The target is the HAD-superfamily hydrolase, subfamily IA, variant 3, from Glycocaulis alkaliphilus.

Target sequence: MSKRIARRCEAPEIALRELQDVVSTQQLITGAMSLSELYEDIRSKHGLNQDYDGFLSEWKKPYSELMPGIDGLIDTLSKCAKLVLLSNVDAYYWPTIEDRHPIISRFDHKVLSFDCGMAKPDPEIYAYTERVAGFLSADCLFLDDKMENIEAAEKRGWSGHCFTSVAAFMNASATP

Starting minibinder sequence: MFFEIVIHPDPEPEEYTEEEWKELIKELREEESDEIVELALFLVYQLYKKSGKPSPFFRALRSL

The two are predicted to dock like this:
């Protein structure tokens, strides 16, 4: 999405860097900044050739595919354990994810950063997750593709696994 | 691209007996690919292993 938006600016390379910087500061995924605020900032600084409705439409376009096998994994796990989706996501993109992925209904709870105002790796989001779900720290196993999020969960007493794909995990588990 | 998942045993007392776990595992192996089922069972094993408590799950898994 950021690249598609930046291409519509007078200085695409500078606009892309600012978009990536905003994403990295977590302002959108915690709700500290609205998408309209980001739009006006990019438009005023970089000459964005697009109105807000067009900008929002580009923001909401799907930009990733699901990991192969994840639907089956979530379905299977949901029959054996309690599941919480713990996602760093903004309020504007989340409907695209939810509409595209019916498997999300198999989670017992959803903890979404835009909804609670906190994001991984903030220690408070893990504590919040435990309260919402009635979980014990010692009994949580966390799958995330970013090591910093795993490390933060482990500081709270969760077990963690940095999980990048079903195939990669199966290869790694054969040689612990 | 990937869903970040927190996995936790049922917080309530164990709902399944050893025989109920066996039946569930057999059903999963019939409905889903072996790769996915074995990954899911491995993850569930890690949950119960960490707790250190005896579990009908361990007995069911060993008997299959």
């Amino acid at each position: 999405m950021s690249k598609r938006i930046a291409r519509r600016c007078e200085a695409p390379e500078i606009a892309l860097r600012e978009l990536q910087d905003v994403v990295s500061t977590q302002q959108l995924i915690t709700g500290a900044m609205s998408l309209s605020e980001l739009y006006e900032d990019i438009r005023s600084k970089h000459g964005l050739n697009q109105d807000y409705d067009g900008f929002l439409s580009e923001w909401k376009k799907p930009y990733s595919e699901l990991m192969p096998g994840i639907d089956g994994l979530i379905d299977t796990l949901s029959k054996c354990a309690k599941l919480v989706l713990l996602s760093n996501v903004d309020a504007y993109y989340w409907p695209t994810i939810e509409d595209r992925h019916p498997i999300i209904s198999r989670f017992d709870h959803k903890v979404l950063s835009f909804d609670c105002g906190m994001a991984k790796p903030d220690p408070e989001i893990y504590a919040y997750t435990e309260r919402v779900a009635g979980f014990l720290s010692a009994d949580c196993l966390f799958l995330d593709d970013k090591m910093e999020n795993i490390e933060a969960a482990e500081k709270r007493g969760w077990s963690g696994h940095c999980f990048t794909s079903v195939a990669a995990f199966m290869n790694a588990s054969a040689t612990p | 691209m990937f869903f970040e998942i927190v996995i936790h045993p049922d917080p309530e007392p164990e709902e399944y007996t050893e025989e109920e776990w066996k039946e569930l595992i057999k059903e999963l192996r019939e409905e889903e690919s072996d790769e996915i089922v074995e990954l899911a069972l491995f993850l569930v094993y890690q949950l119960y292993k960490k707790s250190g408590k005896p579990s009908p799950f361990f007995r069911a898994l060993r008997s299959l």

Every structure and binding effect here is computed rather than measured.

## Step 1: Positions 2 and 43

Once we introduce F to Y at position 2 and L to K at position 43, the binder is predicted to bind more weakly. Its F2 rests against target M67, I70, L143, D144 and F163, whereas Y2 finds no lasting partner. Binder K43 gives up target L77, L143 and F169. Either loss of hydrophobic packing could be responsible. The starting design remains our baseline, which only an improvement replaces.

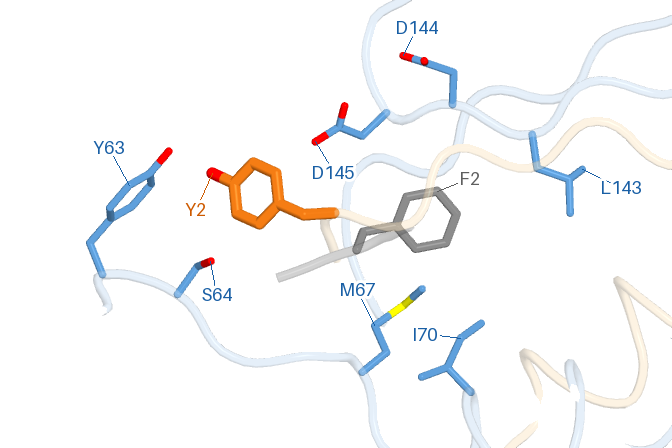
F to Y at position 2 near target M67, I70 and L143, with the old side chain gray, the new orange and target residues blue. Each close-up shows one of several predicted models, with close polar atoms joined by dashes; a bond that most other predictions lack is treated as absent in the text.

## Step 2: Positions 4 and 47

E to A at position 4, with L to D at position 47: a large predicted impairment. The binder cannot be placed reliably, so we have no new contacts to interpret. One possible cost is putting a charge where binder L47 meets hydrophobic target L141.

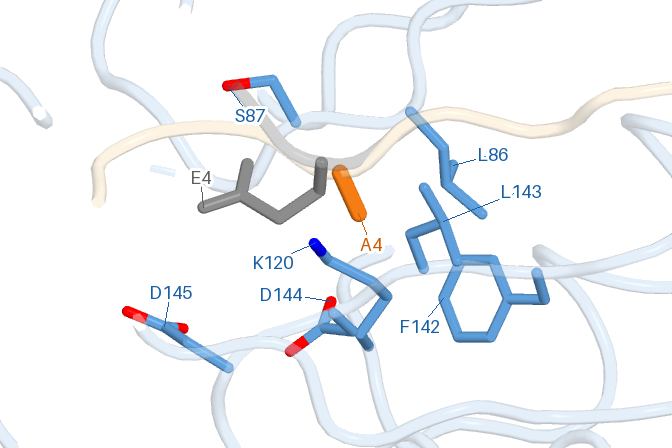
E to A at position 4, with target L86, K120 and D144.

## Step 3: Positions 4 and 32

Upon mutating E to P at position 4 and E to H at position 32, the complex is predicted to form more readily. Binder E4 has a salt bridge to target K120 but lies near acidic D144 and D145. Proline removes both attraction and repulsion, keeps the backbone hydrogen bond to target L86, and reaches F142.

In another binder loop, E32 only grazes the target, while H32 hydrogen-bonds to target D75. Both mutations plausibly suit these acidic surroundings, and both enter the baseline.

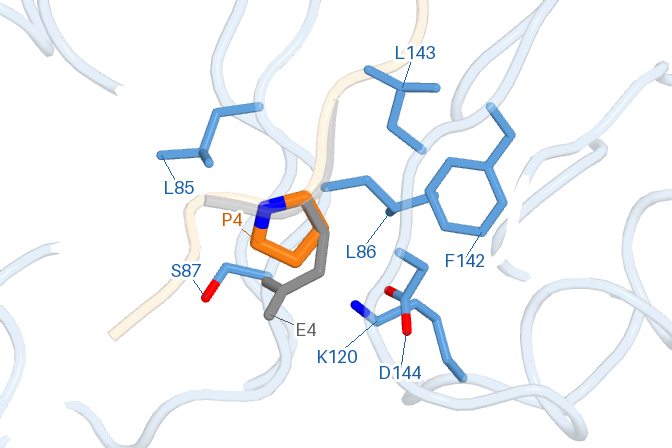
E to P at position 4, with target K120, F142 and D144.

## Step 4: Positions 11 and 32

Here P to Y at position 11, with H to L at position 32, lowers predicted binding. Binder Y11 trades contact with target K82 for a hydrogen bond to D139. Binder L32 still meets target G72, but its side chain cannot hydrogen-bond to D75, which may be part of the cost.

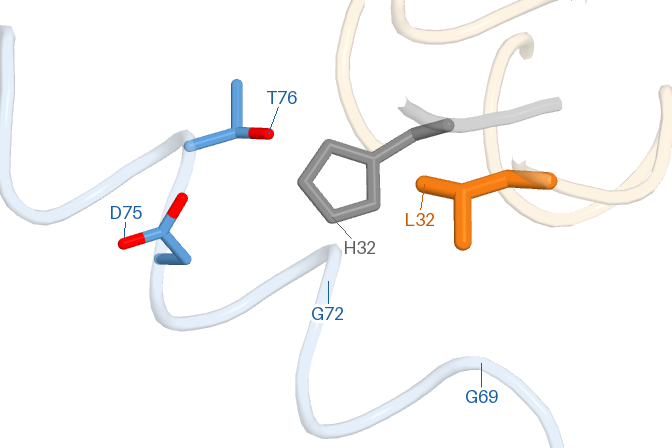
H to L at position 32, with target G72 and D75.

## Step 5: Positions 6 and 50

Note that V to K at position 6, with K to A at position 50, is expected to weaken the complex. On the binder's strand, V6 nestles among target L86, F135, C140, F142 and W158. Lysine, a poor match for that hydrophobic pocket, retains only F135 and loses the backbone bond to target V84. Binder A50 also forfeits hydrogen bonds to target A138 and S159.

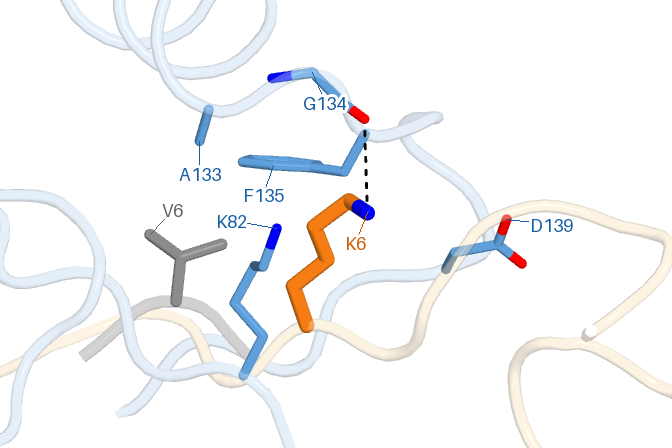
V to K at position 6 near target F135, with the old binder overlaid on the new pose.

## Step 6: Positions 35 and 36

Evaluating E to Q at position 35 and I to E at position 36 suggests poorer predicted binding. In the binder's second helix, Q35 picks up target V166, but E36 loses target L73 and V166. That nonpolar patch probably prefers isoleucine to a carboxylate.

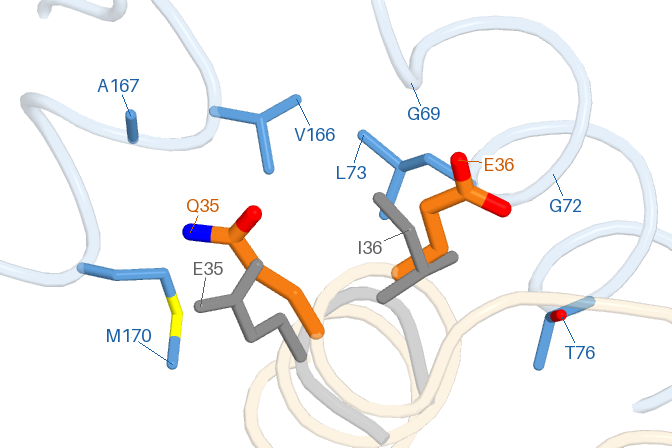
E to Q at position 35 and I to E at position 36, with target L73 and V166.

## Step 7: Positions 4 and 43

Once P to Y at position 4 and L to I at position 43 are in place, we have a weaker predicted binder. Its Y4 exchanges target F142 for packing against L86 and S87, while its I43 loses target L141 and L143. We cannot separate the two effects here.

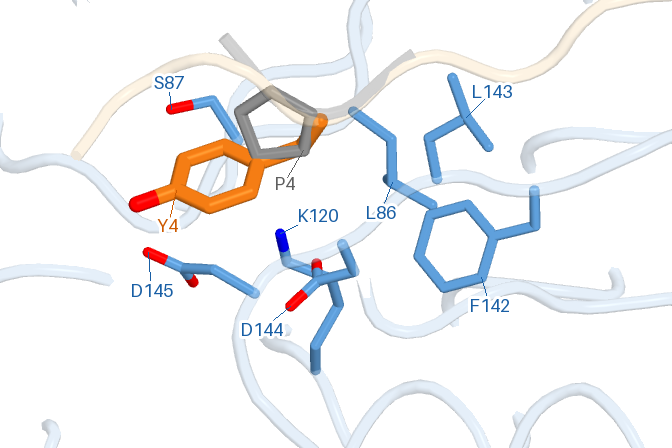
P to Y at position 4, with target L86, S87 and F142.

## Step 8: Positions 35 and 39

E to Y at position 35, with L to V at position 39: computed to be a probable wash. Binder Y35 engages target V166 and M170, where glutamate hardly reaches, while the shorter V39 loses target F163. Gain and loss may cancel, and we keep neither mutation.

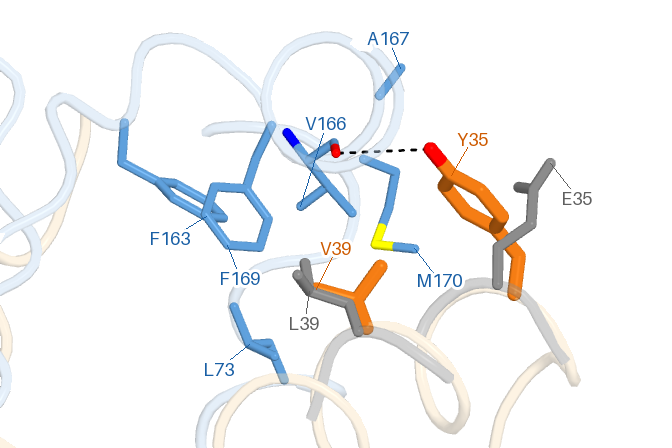
E to Y at position 35 and L to V at position 39, with target F163, V166 and M170.

## Step 9: Positions 6 and 36

Upon mutating V to Q at position 6 and I to N at position 36, the modelled complex forms less readily. Binder Q6 keeps its backbone bond but loses target L86 and F142. Binder N36 leaves target G69, L73 and V166 and meets T76. Even uncharged polar groups seem unwelcome at one or both sites.

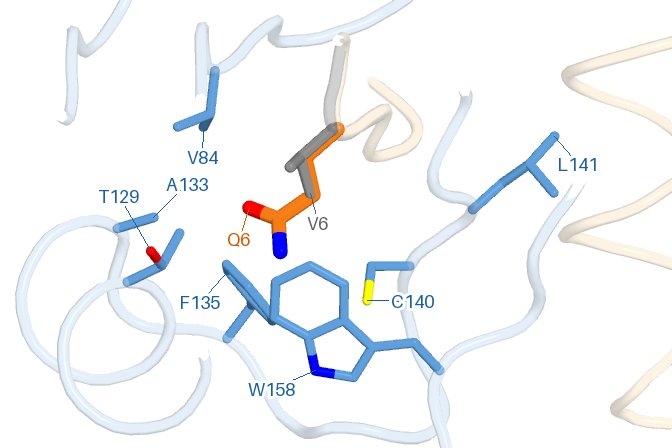
V to Q at position 6, with target V84, F135 and W158.

## Step 10: Positions 7 and 42

Here I to L at position 7, with F to K at position 42, raises predicted binding. The direct contacts do not explain this: binder L7 keeps the same target partners, L77, L83, L141 and L143, and K42 gives up target F169. Binder Q46, however, now meets target L141 and hydrogen-bonds to H161, so the benefit may be indirect. Both mutations join the baseline.

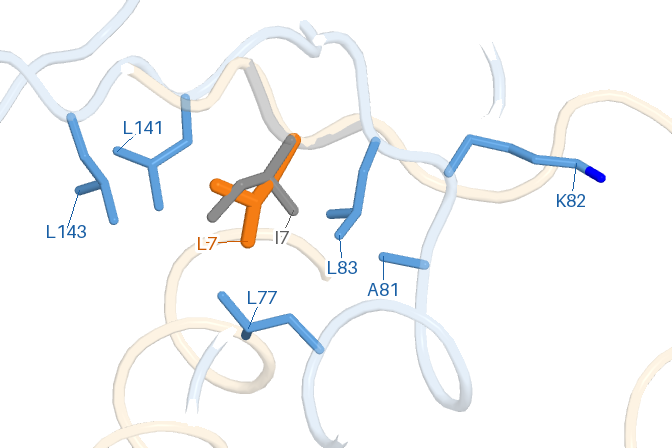
I to L at position 7, with target L77, L83, L141 and L143.

## Step 11: Positions 5 and 44

Note that I to V at position 5, with V to A at position 44, is expected to leave binding about unchanged. Binder V5 retains target I74, F107 and L143 and adds L83. Binder A44 largely withdraws from target C80, a contact that may matter little.

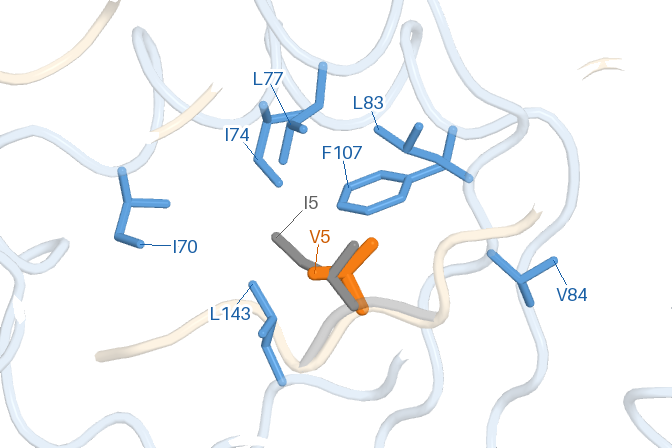
I to V at position 5, with target I74, L83 and F107.

## Step 12: Positions 24 and 31

Evaluating L to D at position 24 and E to Y at position 31 suggests far poorer predicted binding. The binder's first helix holds target K79 through packing from L24 and a salt bridge from E31. Neither replacement maintains a target contact. Binder L28 now touches that lysine, apparently without making up the loss.

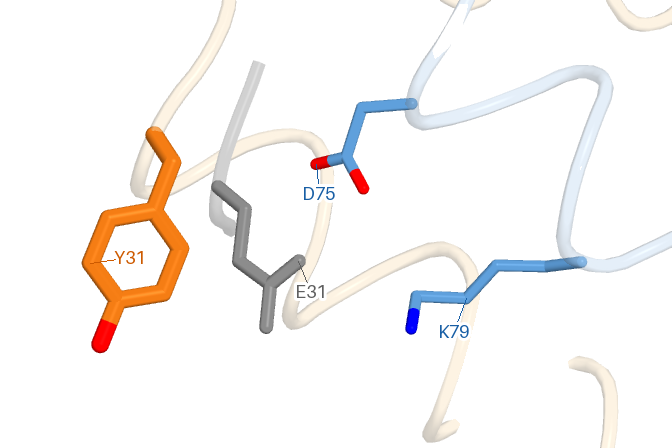
E to Y at position 31, with target D75 and K79.

## Step 13: Positions 8 and 43

Once we introduce H to Y at position 8 and L to I at position 43, predicted binding is neither clearly tighter nor weaker. Binder Y8 swaps a hydrogen bond to target L136 for one to H109, and binder I43 swaps target L141 for L73. These look like even trades. Isoleucine may therefore be tolerable, casting suspicion on Y4 in step 7, although the baseline differs.

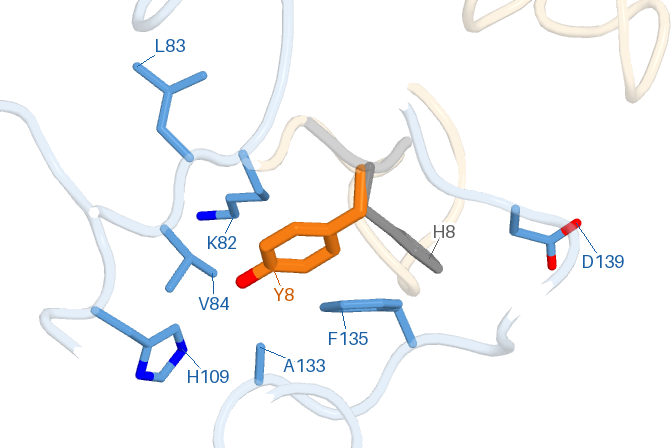
H to Y at position 8, with target K82, H109 and F135.

## Step 14: Positions 5 and 43

I to M at position 5, with L to Y at position 43: a predicted wash. Flexible M5 preserves the binder's contacts with target I74, F107 and L143. Binder Y43 loses target L77 and F169, perhaps compensating through F163 and a hydrogen bond to H161.

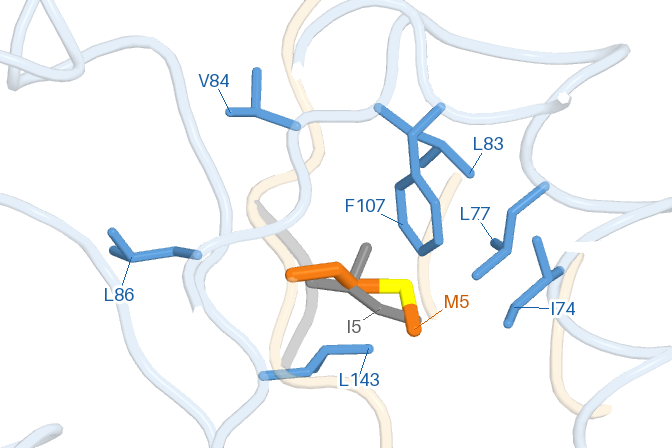
I to M at position 5, with target I74, F107 and L143.

## Step 15: Positions 5 and 7

Upon mutating I to Y at position 5 and L to A at position 7, the complex is expected to form less readily. Binder A7 keeps its backbone bond but loses its packing against the target's leucines. Binder Y5 reaches target L77 and L83, seemingly too little to compensate.

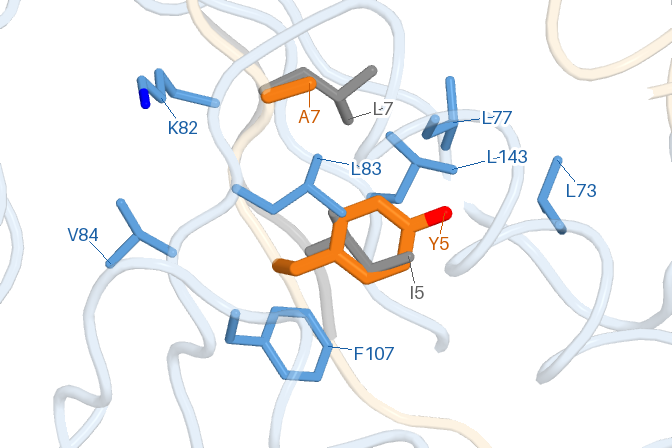
I to Y at position 5 and L to A at position 7, with target L77, L83 and L143.

## Step 16: Positions 5 and 40

Here I to W at position 5, with A to L at position 40, sharply lowers predicted binding. Both larger side chains now reach target L73. Meanwhile, binder position 40 loses target L77, and binder F2, F3 and L7 lose target M67, I103 and L143, respectively. Crowding is a plausible explanation.

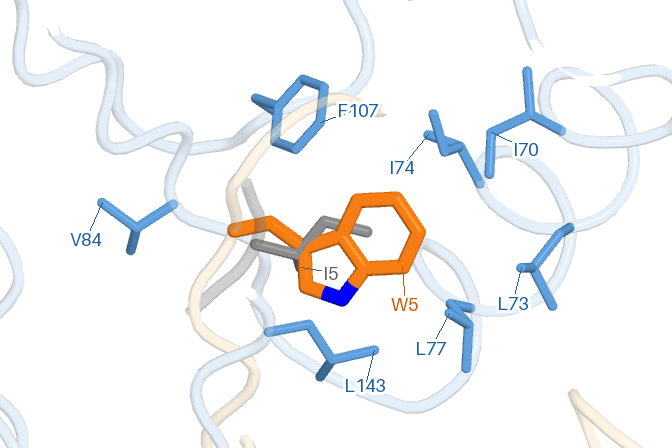
I to W at position 5, with target I70, L73 and I74.

## What the target wants

The best design comes from step 10. It carries P4, L7, H32 and K42, and is predicted to bind far better than the start, with a confidently modelled interface.

Final sequence: MFFPIVLHPDPEPEEYTEEEWKELIKELREEHSDEIVELALKLVYQLYKKSGKPSPFFRALRSL

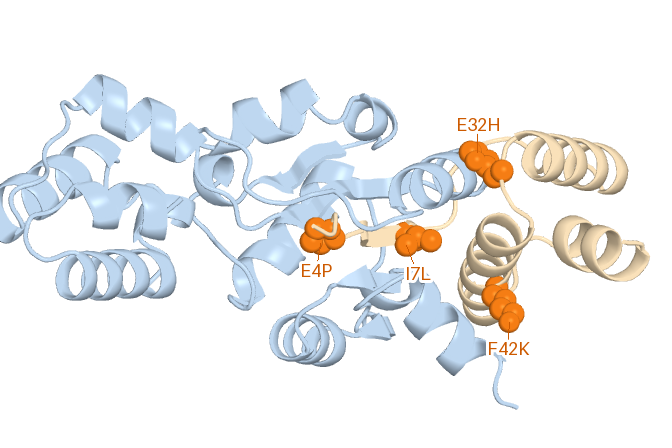
The final complex, with the target pale blue, the binder pale orange and mutated side chains as orange spheres.

Because mutations come in pairs, individual preferences remain inferences. The predictions favor a binder strand at positions 5 to 8, backbone-bonded to target K82, V84, L141 and L143. It carries moderately sized hydrophobic side chains: I, V or M at 5, V at 6 and L at 7. Ahead of it, binder F2 and F3 cover nonpolar surface, as do I36, L39 and L43 on the second helix, beside a small A40.

Around this core, the predictions favor binder P4 with H32 near the target's aspartates, and K42 in combination with L7. They also favor keeping binder L24 and E31 against target K79, and binder K50 within hydrogen-bonding reach. Positions 8, 35, 39, 43 and 44 allow some variation.

The predictions disfavor polar or charged replacements at binder positions 6 and 36, charge at 24, 43 or 47, tyrosine at 2 or 4, truncation at 7, and added bulk at 5 and 40 together.